# Edits to a minibinder against a bacterial DUF2237 domain-containing protein

The target was a DUF2237 domain-containing protein from bacteria.

Target sequence: MDPSKGADQGPKNVLGGPLALCGQNPITGFYRTGCCETGPLDRGSHTVCAQVTAAFLEFTRSRGNDLSTPLPWADFPGLKPGDRWCLCASRWLEAVAAGAAPPVDLQATHEAALRIVPLEALKRHALSRSPEASSDGTQPNQAS

Starting binder sequence: MVTMKEVIERFIKFLEKLGRKKPNPELERIYRQMKELSEIDKFSEEAFEFMESQMGRVMRLIDRYFSPKDAREFKEELQEIVKDLEKLR

In silico complex, binder last:
């Protein structure tokens, strides 16, 4: 399944479109491609593309999920507020229940997240889009 | 008798075998990371997730860089190491 995979046959986001890039600084994703791709070995379902917040990082650390401490052997620098990361879907859902969920990028969130997280929860936490970042016609056009 | 150190060492030897057949910078990077991980005394959930991630990356590299015959054989060997990792969870 090399680079021959086209957009029509590639991984899909939770909106049914092509899976977008989540983040590269730090490089995220189960396969470290920057996209929230998943596969049979991804037992954590690292499928939710989130822009982490201080509140989320504190909350998830208190639940045993330390995303702030660097892991040099994994080239993981530790996340800071504002970083993009492909989160374990159950950890994101846990944060929703506690009122600590970070905003998510629906276009960069893999459709497999829906096996764990309701689409309505993801939509309620969708990132606000900058008008300049959304060039003409590349986004859902309706301001909601 | 399956320990996390033993799984890491099997994966390291597997990576050495792949590298001898076809040198590859991505495989070399993964190999170096596994060597660093092998020197750790305590293995957290993050270490399990990292191992799963790296094995997944190598599965994709095998398909990308080896003939269909070699890819099948290497993937079967790696699957056995994956099974050992799964027993530790």
């Amino acid at each position: 399944m090399d680079p021959s995979k086209g957009a029509d046959q590639g991984p899909k986001n939770v909106l049914g479109g092509p899976l977008a890039l989540c983040g590269q600084n730090p490089i995220t994703g189960f396969y470290r491609t920057g996209c929230c791709e998943t596969g049979p070995l991804d037992r954590g379902s690292h499928t939710v593309c989130a822009q982490v917040t201080a509140a989320f990082l504190e909350f998830t650390r208190s639940r045993g999920n330390d995303l702030s401490t660097p892991l040099p052997w994994a080239d993981f620098p530790g996340l800071k507020p504002g970083d993009r990361w492909c989160l374990c879907a159950s950890r994101w859902l846990e944060a929703v229940a506690a009122g600590a969920a970070p905003p998510v990028d629906l276009q960069a969130t893999h459709e497999a997240a829906l096996r764990i997280v309701p689409l309505e929860a993801l939509k309620r936490h969708a990132l606000s889009r900058s008008p300049e970042a959304s060039s003409d016609g590349t986004q859902p056009n309706q301001a909601s | 008798m399956v320990t996390m150190k033993e799984v890491i060492e099997r994966f390291i030897k597997f990576l050495e075998k792949l590298g001898r057949k076809k040198p590859n910078p991505e495989l070399e990077r993964i190999y170096r990371q596994m060597k660093e991980l092998s020197e750790i005394d305590k293995f957290s959930e993050e270490a399990f997730e990292f191992m799963e991630s790296q094995m997944g990356r190598v599965m994709r590299l095998i398909d990308r860089y080896f003939s269909p015959k070699d890819a099948r054989e290497f993937k079967e060997e790696l699957q056995e190491i994956v099974k050992d990792l799964e027993k530790l969870r």

All structures and binding effects described here were predicted by computation rather than measured in a laboratory.

## The binder's third and fourth helices

The first candidate changed the binder's arginine 64 to tyrosine, at a helix 3 position with no steady target contact. The predicted verdict was weaker binding, and the starting design remained the current lead. Tyr64 made no steady contact either, so the interface offered no explanation.

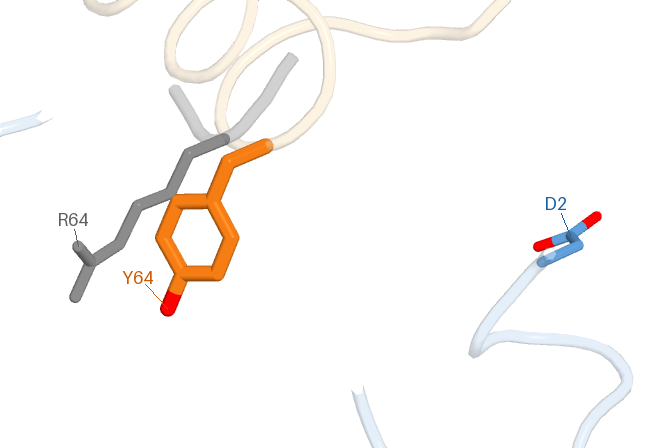
Arginine 64 to tyrosine, shown with the target's Asp2; in all close-ups the old side chain is gray, the new one orange and the target's residues blue. These views use one predicted model apiece and draw its polar contacts as dashes; the text counts only contacts that most of the models share.

The next candidate combined glutamate 46 to glutamine, in helix 3, with glutamate 86 to asparagine, in helix 4. Glu46 had packed against the target's Leu71, while Glu86 had only grazed its Arg43. The pair was expected to strengthen binding, and both edits entered the current lead. Gln46 retained the packing and added a hydrogen bond to the backbone of the target's Asp66, and Asn86 hydrogen-bonded to Arg43. A neutral amide can donate a hydrogen bond and may sit more comfortably than a carboxylate near an aspartate, although neither edit was tested alone.

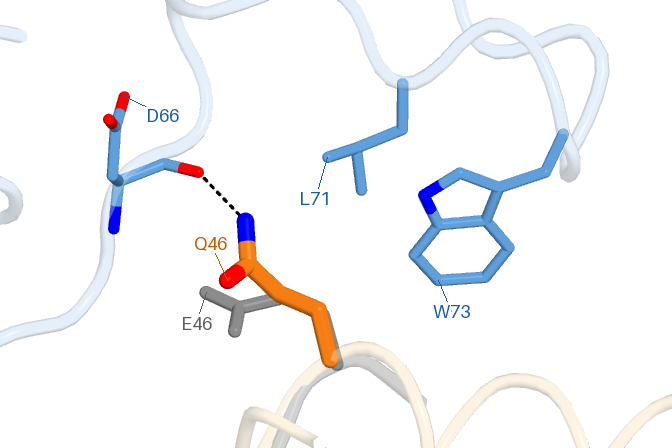
Glutamate 46 to glutamine, with the target's Asp66, Leu71 and Trp73.

## Helix 2 beside the target's Trp73

Glutamate 36 to methionine altered a helix 2 residue that had brushed the target's Pro72 and Trp73. With this edit in the sequence, predicted affinity was about the same, and it was not retained. Met36 packed against both rings, as suits a flexible nonpolar side chain, but the binder's Asn86 lost its bond to the target's Arg43. The changes may have offset each other, or both may have mattered little.

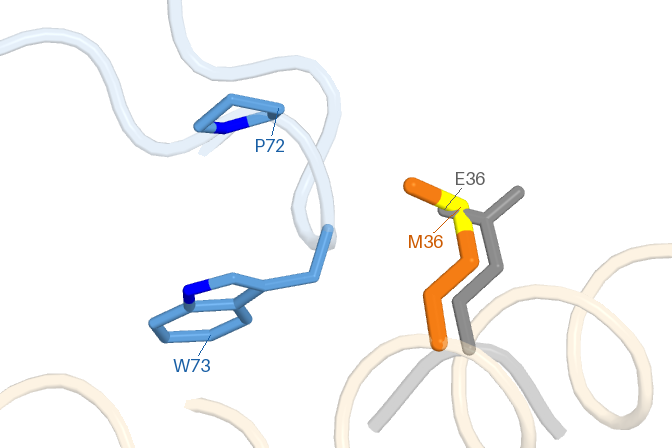
Glutamate 36 to methionine, with the target's Pro72 and Trp73.

In the same helix, glutamine 33 to isoleucine replaced a residue hydrogen-bonded to the target's Asp75. The computed result was worse than the current lead, which stood. Ile33 made only glancing contact with the target's Trp73. Its hydrocarbon side chain cannot donate a hydrogen bond, and losing the link to Asp75 was the likely cost.

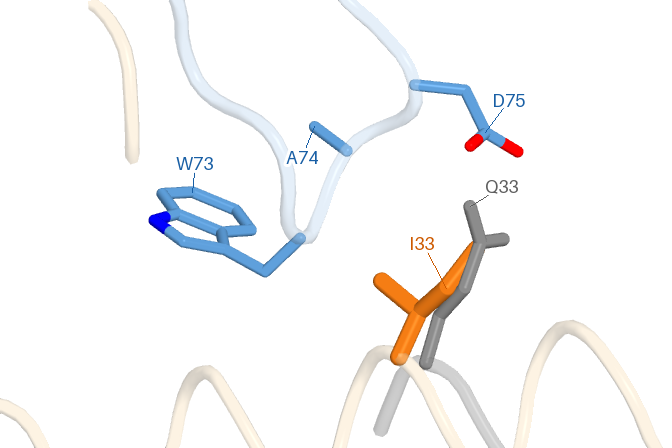
Glutamine 33 to isoleucine, with the target's Trp73, Ala74 and Asp75.

## The surface around the target's Phe30 and Tyr31

Glutamate 52 to isoleucine and arginine 57 to isoleucine were introduced together in helix 3. Glu52 had rested on the target's Phe30 and Arg43; Arg57 had packed against the target's Tyr31 and hydrogen-bonded to its backbone. The pair was expected to leave binding essentially unchanged and was set aside. Ile52 lay against the target's Phe30 and Leu41, and Ile57 against its Tyr31 and Arg32. Other contacts shifted too, including a new salt bridge from the binder's Glu45 to the target's Arg91. Nonpolar packing may have compensated for the lost backbone bond, but the contributions could not be separated.

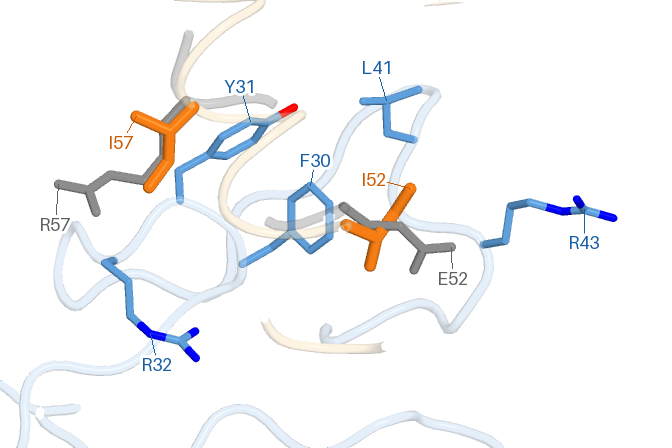
Glutamate 52 to isoleucine and arginine 57 to isoleucine, with the target's Phe30, Tyr31, Arg32, Leu41 and Arg43.

Glycine 56 to alanine added a methyl group where helix 3 had scarcely reached the target's Phe30, Tyr31 and Leu41. Modelled affinity stayed level, so the current lead kept its glycine. Ala56 packed against all three residues, while the binder's Gln33 and Glu36 gained contacts with the target's Trp73. There was evidently room for the methyl group, but filling it brought no clear benefit.

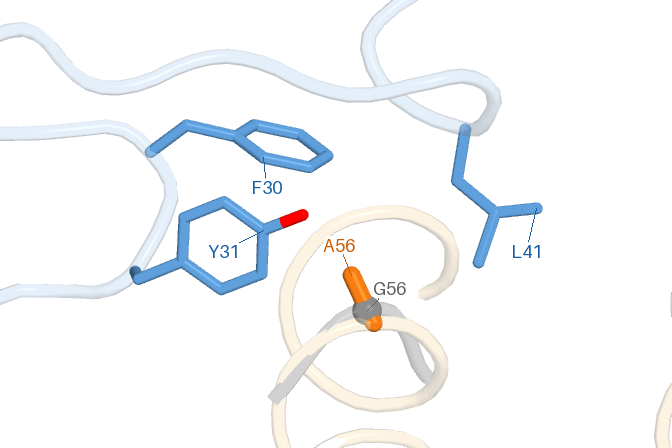
Glycine 56 to alanine, with the target's Phe30, Tyr31 and Leu41.

Another candidate paired arginine 29 to lysine, in helix 2, with glutamate 49 to proline, in helix 3. Arg29 had formed a salt bridge with the target's Asp75, and Glu49 had lightly touched its His46. The prediction showed no real difference, and neither edit was kept. Lys29 only skimmed Asp75, Pro49 grazed the target's Phe30 and His46, and the binder's Asn86 again lost its hydrogen bond. The salt bridge therefore appeared dispensable, at least alongside the proline.

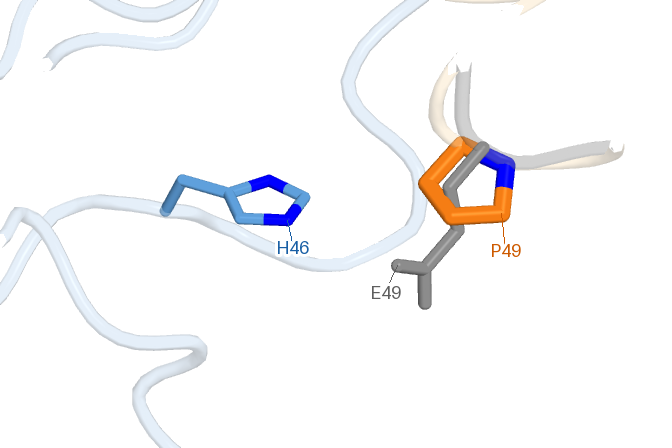
Glutamate 49 to proline, with the target's His46.

## Contacts with the target's Trp73, Asp75 and Glu37

Isoleucine 40 to leucine reshaped a binder loop residue that lay against the target's Trp73. Binding was expected to be much the same, and the current lead was unchanged. Leu40 met the same ring, which suggested that the branching of the side chain mattered little.

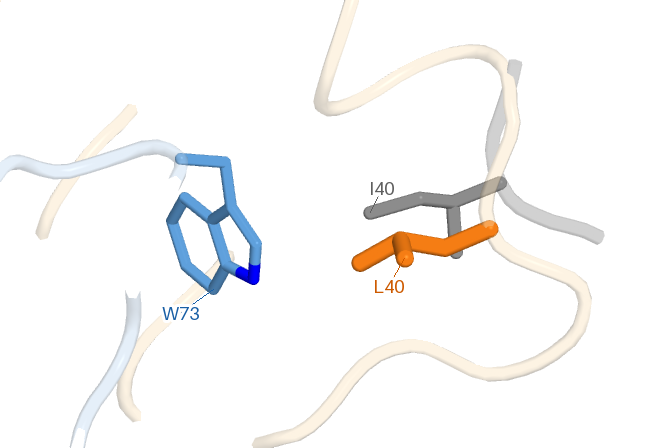
Isoleucine 40 to leucine, with the target's Trp73.

Arginine 60 to isoleucine concerned a helix 3 residue that both packed against the target's Tyr31 and formed a salt bridge with its Glu37. With isoleucine in place, predicted affinity was far lower, and the edit was discarded. Ile60 still contacted Tyr31, and the binder's Glu36 gained packing on the target's Trp73, but the salt bridge was gone. Leaving Glu37 without its positive partner probably accounted for the loss.

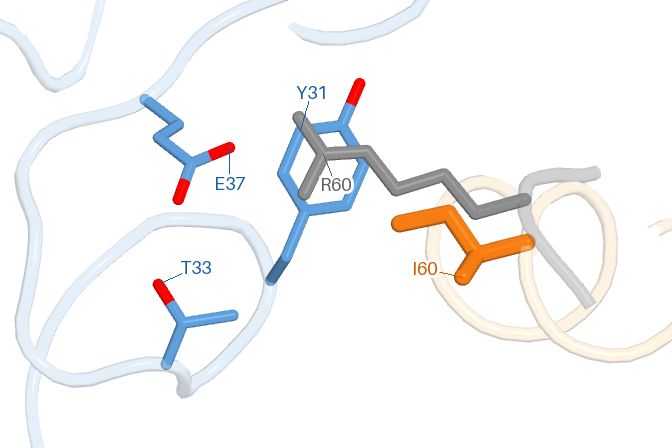
Arginine 60 to isoleucine, with the target's Tyr31, Thr33 and Glu37.

Glutamine 33 to asparagine shortened the helix 2 side chain that hydrogen-bonded to the target's Asp75. The computed verdict was better, and this candidate became the current lead. Asn33 preserved the bond and also packed against the target's Trp73. Elsewhere, the binder's Glu36 settled against Trp73 and its Arg57 against the target's Arg32, while Asn86 lost its hydrogen bond. The shorter amide may have allowed a closer fit while retaining the polar group that isoleucine lacked.

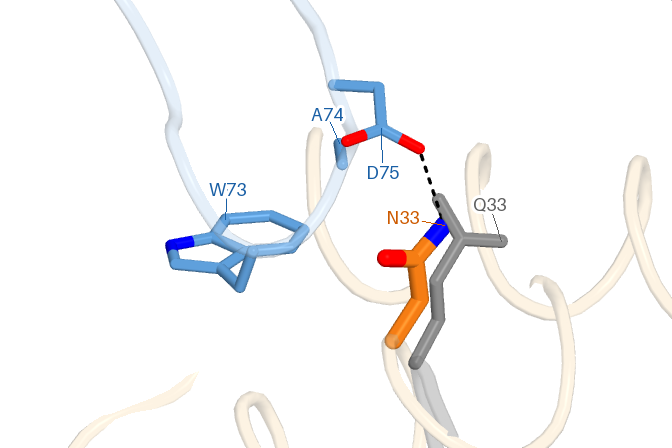
Glutamine 33 to asparagine, with the target's Trp73, Ala74 and Asp75.

Arginine 60 to methionine returned to the residue that contacted the target's Tyr31 and Glu37. This edit was expected to weaken binding greatly and was not adopted. Met60 kept the Tyr31 packing but could not form the salt bridge, and the binder's Arg57 lost contact with the target's Arg32. Since a long, flexible side chain fared poorly just as a branched one had, the missing charge was the likeliest common cause.

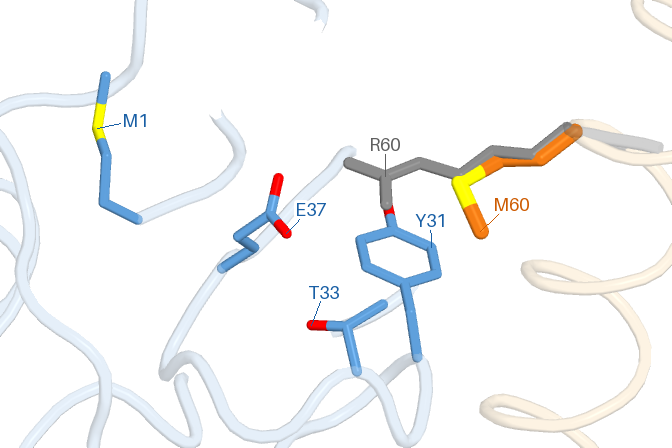
Arginine 60 to methionine, with the target's Met1, Tyr31, Thr33 and Glu37.

Isoleucine 40 to valine trimmed the loop residue, which in the current lead only brushed the target's Trp73. Modelled affinity was about the same afterwards, and isoleucine stayed. Val40 packed against the ring despite being smaller. Together with the leucine result, this implied a position tolerant of different aliphatic shapes.

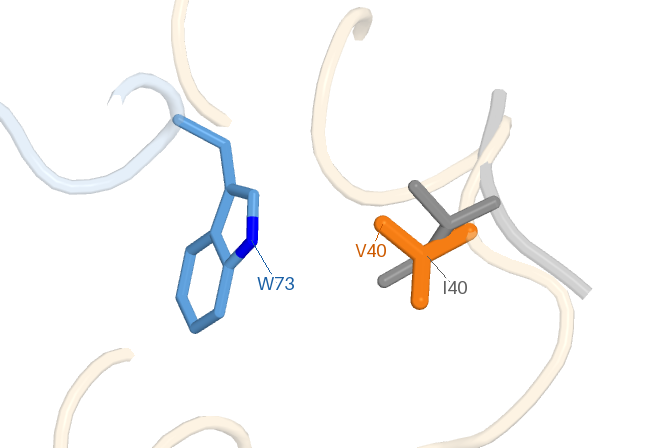
Isoleucine 40 to valine, with the target's Trp73.

## Helix 4 and the helix 3 contacts near the target's Arg43

Proline 68 to lysine and leucine 85 to tyrosine changed two helix 4 residues without steady target contacts. The prediction indicated no appreciable difference, and the pair was dropped. Neither new side chain engaged the target, which probably explained the lack of effect.

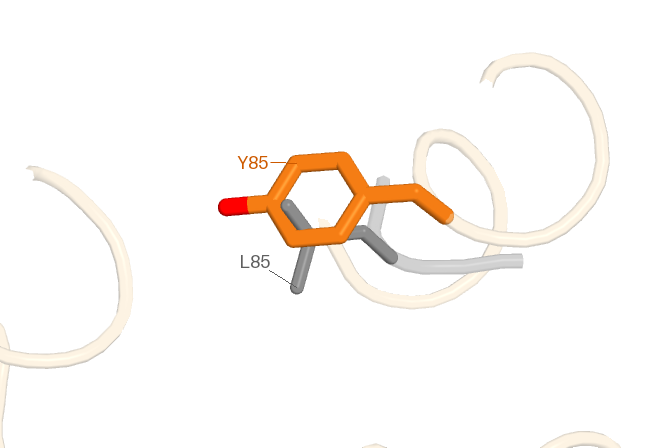
Leucine 85 to tyrosine, with no target residue close enough to be drawn.

Glutamate 52 to aspartate was then combined with arginine 57 to histidine. In the current lead, Glu52 packed against the target's Phe30 and Arg43 and formed a salt bridge with the latter. Arg57 lay along the target's Tyr31 and Arg32 and hydrogen-bonded to the Tyr31 backbone. The pair was expected to weaken binding severely and was rejected. Asp52 kept its packing but lost the salt bridge, while His57 retained only a faint contact with Tyr31. The two isoleucines had been tolerated without these polar links, so losing packing at position 57 without compensation was a plausible cause. Neither edit, however, could be blamed individually.

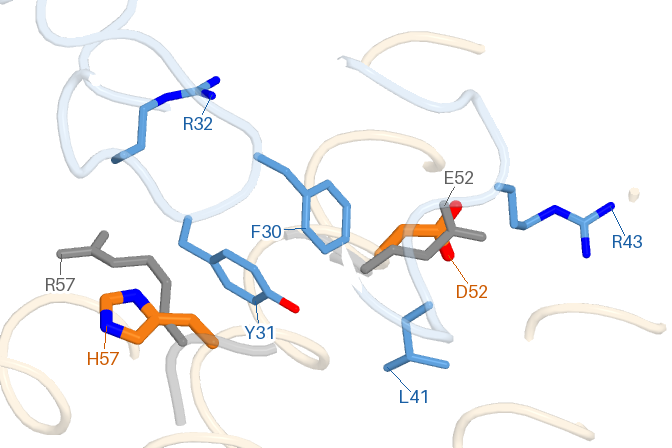
Glutamate 52 to aspartate and arginine 57 to histidine, with the target's Phe30, Tyr31, Arg32, Leu41 and Arg43.

Valine 82 to isoleucine enlarged a helix 4 residue that rested against the target's Leu41. With the edit made, predicted affinity was essentially unchanged, and valine was retained. Ile82 made the same contact, so the extra carbon apparently added little.

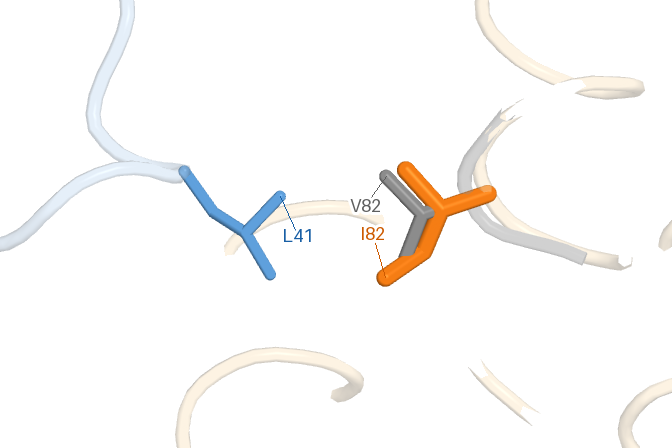
Valine 82 to isoleucine, with the target's Leu41.

Phenylalanine 74 to tyrosine added a hydroxyl group to a helix 4 residue that had no steady target contact. The computed outcome matched the current lead, which was kept. Tyr74 likewise found no partner on the target, consistent with a position outside the interface.

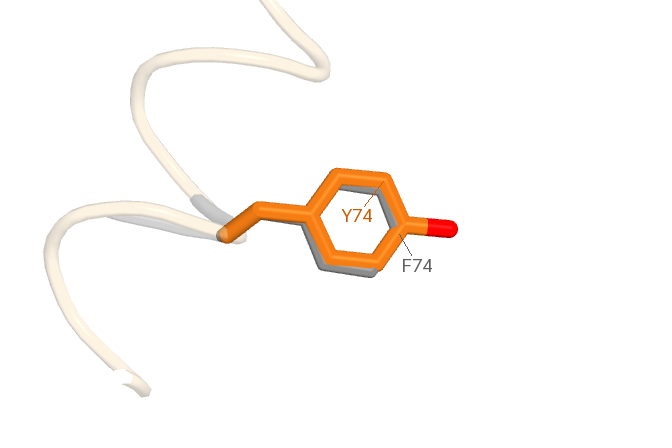
Phenylalanine 74 to tyrosine, with no target residue close enough to be drawn.

## The interface as a whole

The best design carried three edits: glutamine 33 to asparagine, glutamate 46 to glutamine and glutamate 86 to asparagine. It was predicted to bind far better than the starting design, and its interface was modelled with confidence.

Final binder sequence: MVTMKEVIERFIKFLEKLGRKKPNPELERIYRNMKELSEIDKFSEQAFEFMESQMGRVMRLIDRYFSPKDAREFKEELQEIVKDLNKLR

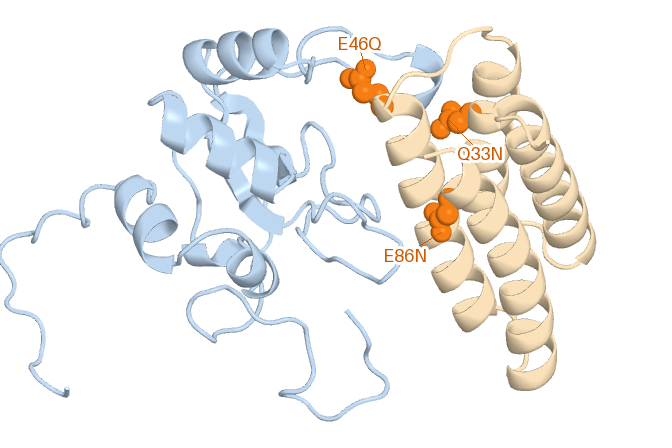
The final complex, with the target in pale blue, the binder in pale orange and the side chains that differ from the start as orange spheres.

The predictions most clearly favored arginine at binder position 60, paired with the target's Glu37 and packed against its Tyr31. At position 33 they favored a short amide able to reach the target's Asp75 while lying against Trp73. Gln46, beside the target's Asp66 and Leu71, was favored jointly with Asn86, although the latter's hydrogen bond did not persist.

The modelled interface also rested on two aromatic patches of the target. Trp73 was covered by the binder's Glu36, Leu37 and Phe50, and the Phe30–Tyr31 patch by Glu52, Ser53 and Arg57; Leu37, Phe50 and Ser53 were never varied. Positions 52 and 57 appeared to need side chains that maintained packing, whether the original charged pair or two isoleucines. Positions 40 and 82 accepted alternative aliphatic residues, and extra packing at 36 or 56 gave no predicted gain.

The edits to avoid, according to the predictions, were nonpolar replacements at 60, isoleucine at 33, aspartate at 52 together with histidine at 57, and tyrosine at 64.